The nanobody covers a mixed surface on a bacterial YopX protein domain-containing protein, where strands, loops and short stretches of helix set aromatic rings among acidic side chains. All structures here are computed, and the effects on binding are estimates that no experiment has checked.

Target sequence: MFSIWIEAEEWAEGEWDIYDDNTDVIVMFEDGSKWVASFYTYKNIQTLAEKNRQTGECLHGKYFWGSDMLLVDECSRIRIEEVIEHLIIQGDFELLFDKCDERNLDE

Starting nanobody: QLQLVESGGGLVQAGGSLRLSCTASGSAYRMGWFRQGPGKEREFVAVIKVNGDRTYYVDSVKGRFTISRDNAKNTLYLQMNSLKSEDTAVYYCAADRYIDPRDFQYWGKGTRVTVSS

A model of the two together, with the target as the first chain:
Amino acid sequence: MFSIWIEAEEWAEGEWDIYDDNTDVIVMFEDGSKWVASFYTYKNIQTLAEKNRQTGECLHGKYFWGSDMLLVDECSRIRIEEVIEHLIIQGDFELLFDKCDERNLDE
Amino acid sequence: QLQLVESGGGLVQAGGSLRLSCTASGSAYRMGWFRQGPGKEREFVAVIKVNGDRTYYVDSVKGRFTISRDNAKNTLYLQMNSLKSEDTAVYYCAADRYIDPRDFQYWGKGTRVTVSS
Repeated sequence: MFSIWIEAEEWAEGEWDIYDDNTDVIVMFEDGSKWVASFYTYKNIQTLAEKNRQTGECLHGKYFWGSDMLLVDECSRIRIEEVIEHLIIQGDFELLFDKCDERNLDE
Repeated sequence: QLQLVESGGGLVQAGGSLRLSCTASGSAYRMGWFRQGPGKEREFVAVIKVNGDRTYYVDSVKGRFTISRDNAKNTLYLQMNSLKSEDTAVYYCAADRYIDPRDFQYWGKGTRVTVSS
């Protein structure tokens, strides 16, 4: 059993479009462990690449990157939960999520 | 231990502009600005998510303030335009490494902004 925290829900004052956006997601298990990944919609990759073409970032949008990325059709809470449950069942969850540990982030 | 150092505060007339900077000693998942006005509780101003550069603002600053990052310098900025007397506050840089998902764990000491009418 797990619960999730969706970062965008805390700050989405009409700016969050679940079909064209990205969010960090923390998965919390009953043992107290916390795991993080970033969910992007497929559409948002195109939106960000176009922004980078205009700003010059990532060789003017010739490539795109992020750490611990998962791509989805929508960043809704329901879809994010479905994806996480599926990854757990497949045994892939720990390959795709980073475990939160304060000591690791310090170096 | 993530260290955050703010700069750029000062005295400015209403309608004016000011740019705050925050230099971080390391990375975080998101970074933001909070402020505390005289006799008030600390309030959220703006945040930027490191992955995706997604930004969020409190309604009172939308259209006037812009948060941004410089990847090469590990530096967070807050561009404040059309300043009002109610923007007077100590502004704090904060960083979140998701140790507690509803809280920011690392804070600077603050930089004072005073907007005169």

Numbering runs sequentially along each chain, without an antibody scheme. Residues belong to the binder unless marked as the target's.

The first mutant carries K49→L, N51→E and I99→N. K49 rests on target E7, hydrogen-bonds to target N22 and forms a salt bridge with target D24; N51 grazes target Y40, and I99 has no consistent partner. The mutant scores below the start and cannot be placed reliably. Removing a positive charge and adding a negative one probably suits this acidic patch poorly.

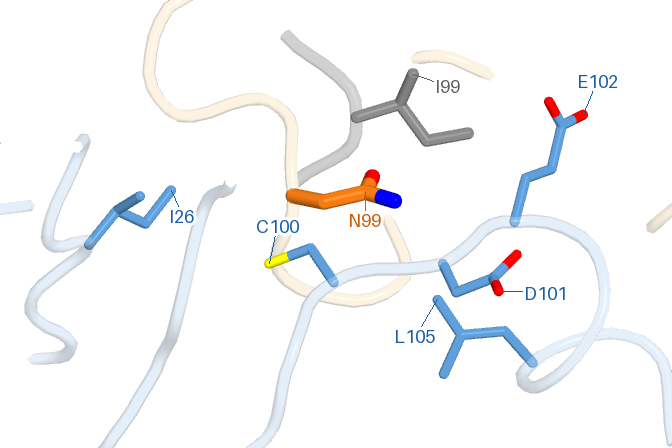
I99→N is overlaid on the earlier pose near target I26, C100 and L105, with the old side chain gray, the new one orange and target residues blue. Dashes in these pictures mark polar contacts in a single prediction; the text follows the consensus of the predictions, so the two can differ.

N51→D and G52→L alter neighbors that both brush target Y40, with G52 also skimming target N22 and L48. The modelled interaction gets weaker, and its geometry is uncertain. The loop may need glycine's small size or backbone freedom.

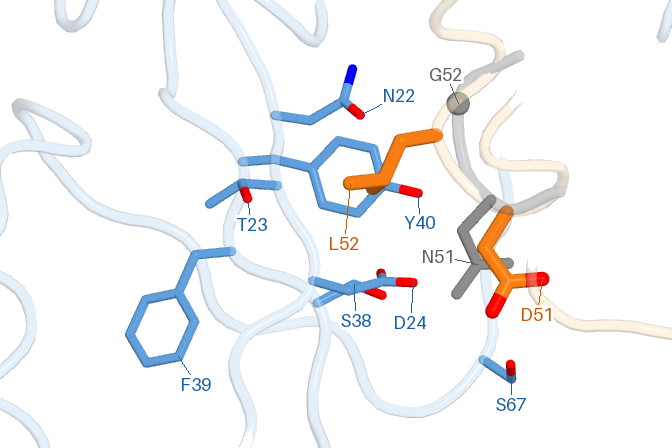
N51→D and G52→L are overlaid on the earlier pose beside target N22, D24 and Y40.

Next come R54→F and Y98→F. R54 forms a salt bridge with target D21, while Y98 just reaches target C100. This pair comes out behind the start in the prediction, with no dependable placement. Phenylalanine cannot pair with a carboxylate, which may explain the loss.

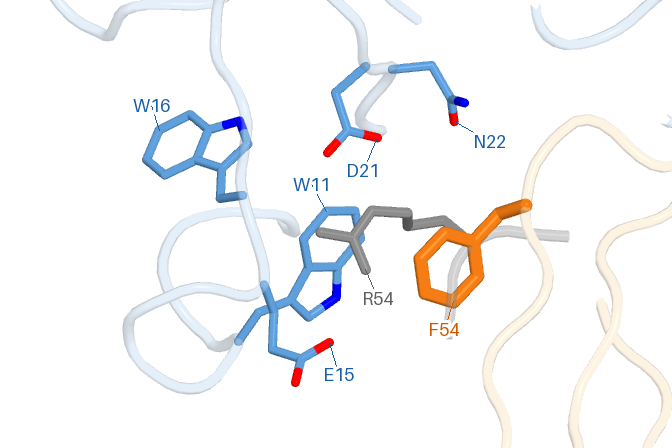
R54→F is shown with target W11, E15 and D21.

G52→E and R97→S replace the glycine near target N22, Y40 and L48 and an arginine without a regular contact. Together they are expected to hurt. The new contacts are unresolved, but crowding at position 52 and a more negative binder are both plausible causes.

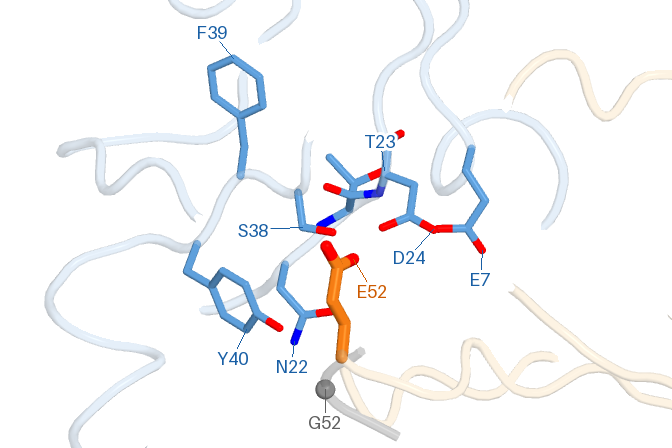
G52→E is overlaid on the earlier pose near target N22, D24 and Y40.

R54→Y and Y56→F change the partner of target D21 and a ring lying against target E7, A8, W11 and A12. The mutant is expected to be a weaker binder than the start, and finds no clear pose. The missing salt bridge is again a suspect, though the Y56 hydroxyl goes with it.

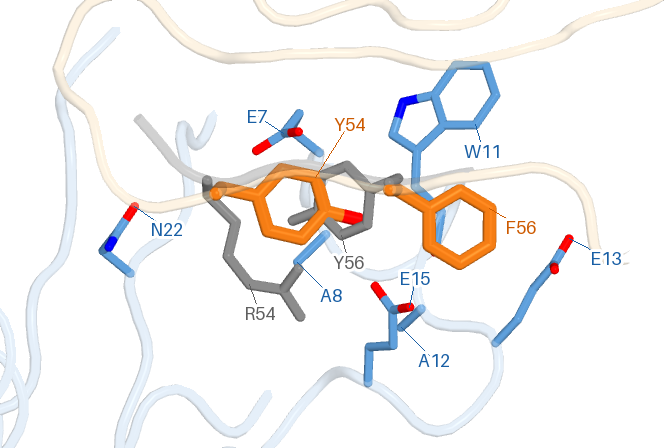
Y56→F and R54→Y are overlaid on the earlier pose around target E7, W11 and E15.

N51→I, D96→E and I99→Y affect residues whose only contact is the light touch of N51 on target Y40. The prediction is about level, so the start remains the best design so far. I51 now meets target W65, Y99 lies against target V36 and C100, and E96 stays unengaged. Elsewhere, Y29, R30 and R102 engage target S38, D24 and W5, respectively. The contacts do not explain why nothing is gained.

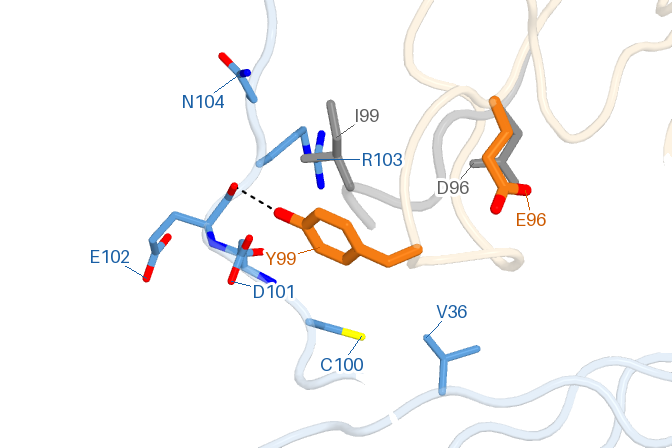
I99→Y and D96→E appear near target V36, C100 and R103, with the old binder overlaid on the new pose.

Y29→R, Y98→F and Y106→R replace tyrosines that skim target D24, C100 and D106, respectively. The mutant scores below the start, without a trustworthy pose. Such faint original contacts offer no clear reason.

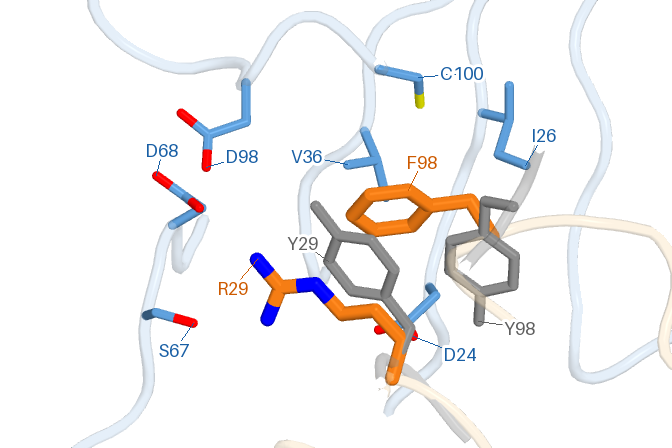
Y98→F and Y29→R are overlaid on the earlier pose near target D24, V36 and C100.

R30→I, K49→Y and Y56→V come together. R30 brushes target W5, E7 and W11, K49 pairs with target D24, and Y56 covers target W11 and its neighbors. The modelled interaction weakens and the placement is unclear. Losing both a charge pair and an aromatic contact is a likely cause.

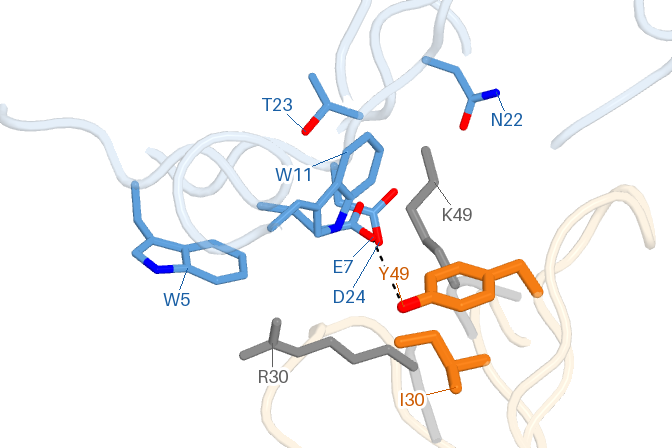
K49→Y and R30→I are shown with target W5, E7, W11 and D24.

G52→R and R102→Y change the glycine beside target Y40 and an arginine with no lasting partner. The prediction puts this mutant behind, with no settled pose. Hydrophobic, acidic and basic replacements of G52 have now all accompanied losses, suggesting a constraint on shape, although none is tested alone.

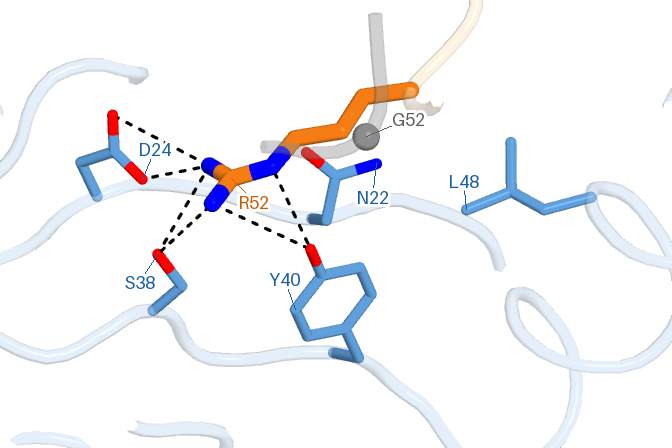
G52→R is shown among target N22, D24, Y40 and L48.

Y98→W and R102→L enlarge the ring that grazes target C100 and replace the same unengaged arginine. Predicted binding is essentially unchanged, and neither mutation is kept. W98 sits more fully against target C100, L102 finds no partner, and K49 loses its hydrogen bond to target N22. These changes may offset each other.

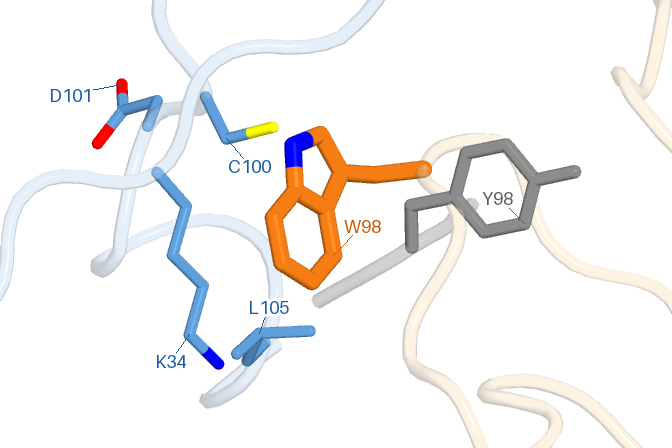
Y98→W appears near target K34, C100 and L105, with the old binder overlaid on the new pose.

V47→I, D53→Y and P101→W each add bulk. V47 contacts target W11, D53 barely reaches target K51, and P101 rests on target W5 and I26. The modelled interaction gets stronger, and this becomes the best design so far. I47 stays on target W11, Y53 settles against target Y40, L48 and F64, and W101 reaches target M28 and K34. F34 replaces F104 against target W11, D100 and R102 meet target C100 and W5, and K49 loses its bond to target N22. Burying more nonpolar surface probably helps, but no single mutation can take the credit.

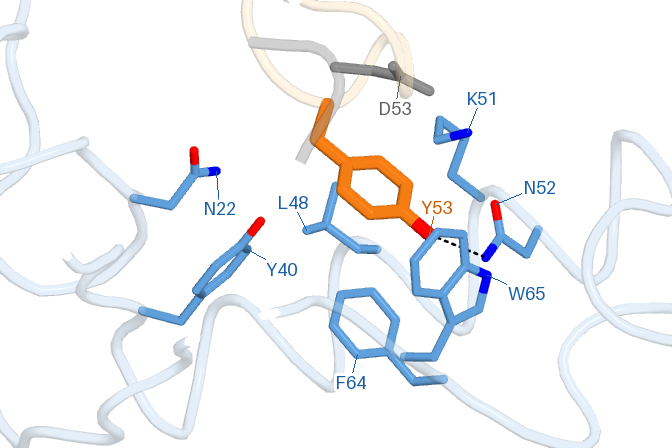
D53→Y is shown with target Y40, L48, K51 and F64.

On this new background, I99→H and W101→M replace an isoleucine now lying on target W5 and D24 and the tryptophan on target M28 and K34. The mutant scores far below the best design so far and has no reliable pose. This loop may depend on the hydrophobic shape that the two residues present together.

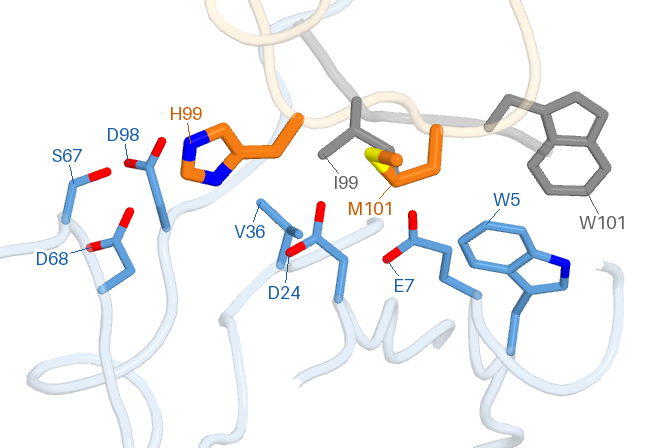
I99→H and W101→M are shown with target W5, E7, D24 and V36.

Y53→S, R54→I and W101→V shorten the side chains that contact target Y40, D21 and M28, respectively. A much weaker binder is expected, and its contacts cannot be assigned. Giving up the salt bridge along with so much packing surface probably costs too much.

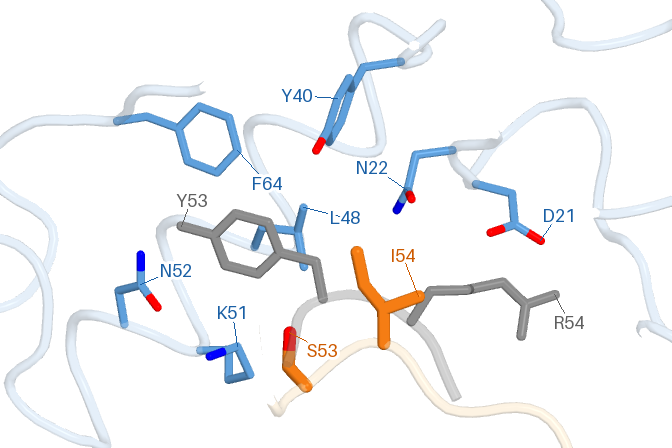
Y53→S and R54→I are overlaid on the earlier pose near target D21, Y40 and F64.

R54→K, Y56→K and R102→I follow. R54 pairs with target D21, Y56 adds a hydrogen bond to target E7 to its packing, and R102 touches target W5 and pairs with target E10. The mutant comes out far behind in the prediction, with its position undetermined. Lysine preserves the charge at position 54, so the loss may reflect arginine's geometry, the missing Y56 ring or the R102 contacts.

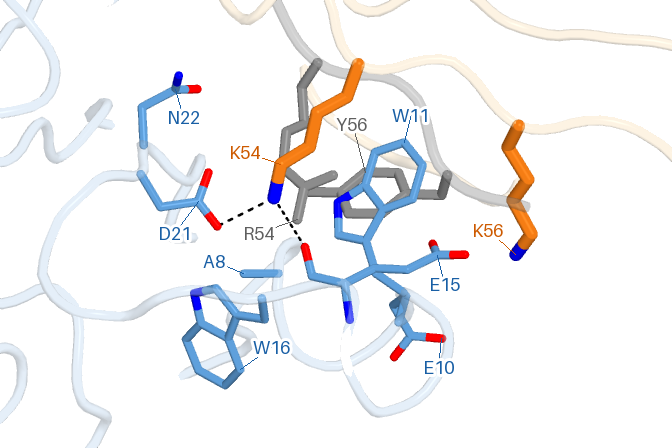
Y56→K and R54→K are shown with target W11, E15 and D21.

I47→W enlarges a residue touching target W11, while Y53→D restores aspartate in place of the ring on target Y40, L48 and F64. The modelled interaction gets much stronger, and both mutations are carried forward. The pose shifts, with W47 lying against target E7 and W11. D53 still contacts target Y40 and L48, hydrogen-bonds to that tyrosine and makes a backbone hydrogen bond with target N22. N51 gains a backbone hydrogen bond with target K51, and R54 reaches target W11 and the backbone of target E15. F34 and F44 leave target W11, and K49 stops packing against target E7. The larger ring may reseat the binder so that these polar groups line up.

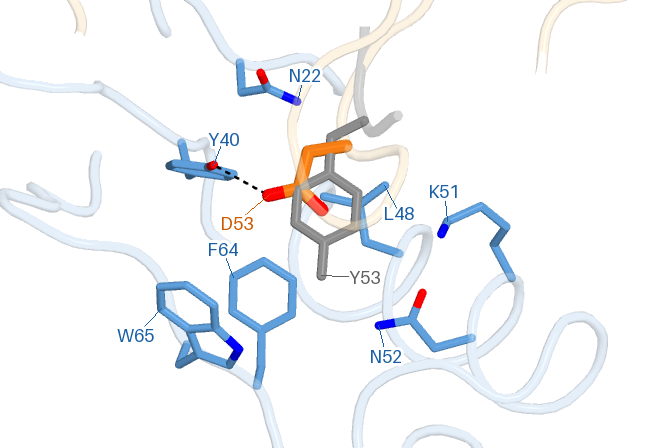
Y53→D is shown with target N22, Y40, L48 and F64.

K49→N, N51→Q and W101→K are made on that design. Here K49 forms salt bridges with target E7 and D24, N51 bonds to target K51, and W101 covers target W5, E7, D24 and I26 while hydrogen-bonding to that aspartate. The combination is expected to hurt badly, and no convincing pose emerges. A lysine at position 101 probably cannot make up for both the lost ring and the charge at position 49.

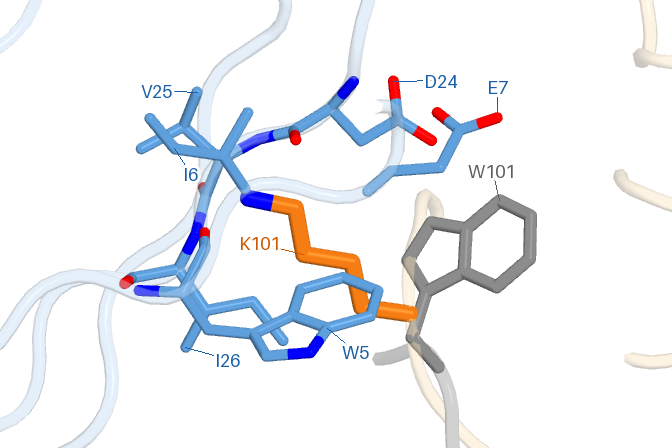
W101→K is overlaid on the earlier pose near target W5, E7, D24 and I26.

Y56→W and Y98→Q replace two tyrosines. Y56 lies on target W11 and E15 and bonds to the backbone of target A12, while Y98 rests on target R103 and L105. The mutant scores far below the best design so far. W56 packs in the same area without the hydrogen bond, and Q98 trades its packing for a bond to the backbone of target D101. N51 switches from target K51 to the backbone of target W65, and W47 leaves target E7. The new bonds apparently do not replace what the tyrosines supplied.

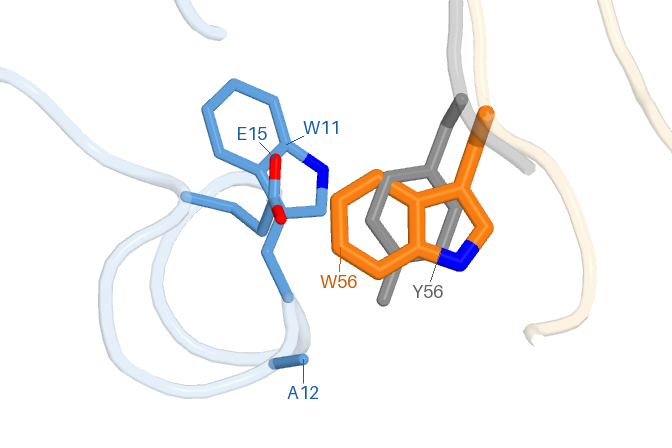
Y56→W is shown with target W11, A12 and E15.

The best design overall is the mutant made by I47→W and Y53→D. It differs from the start only by V47→W and P101→W, which together give far stronger predicted binding and a confidently modelled interface.

Final sequence: QLQLVESGGGLVQAGGSLRLSCTASGSAYRMGWFRQGPGKEREFVAWIKVNGDRTYYVDSVKGRFTISRDNAKNTLYLQMNSLKSEDTAVYYCAADRYIDWRDFQYWGKGTRVTVSS

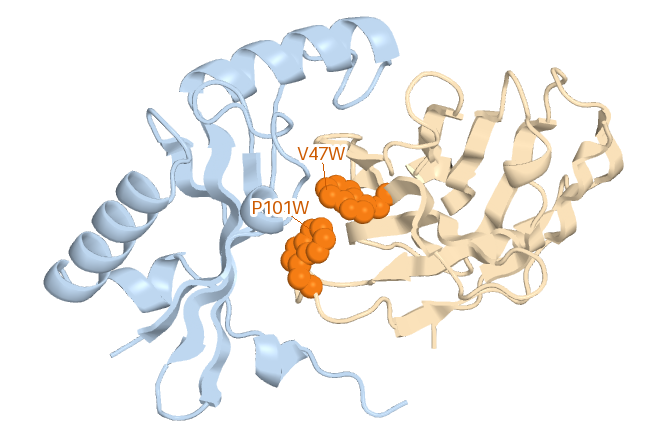
The whole final complex shows the target in pale blue and the binder in pale orange, with side chains that differ from the start as orange spheres.

The predictions favor large aromatic side chains supported by well-placed positive charges. Tryptophan at position 47 covers target E7 and W11, and tryptophan at 101 covers target W5, E7, D24 and I26. Tyrosine suits position 56, where it both packs and hydrogen-bonds, and position 98, against target R103 and L105. K49 pairs with target E7 and D24, R54 with target D21, and K62 with target E15, although K62 is never varied. In the final pose, a small hydrogen-bonding aspartate serves at position 53, and I99 packs against target D24 and V36.

The predictions disfavor replacing K49 or R54, adding a side chain at G52, and exchanging Y56 or W101, though each warning rests on mutants with several changes. Extra contacts around target C100 do not by themselves signal stronger predicted binding.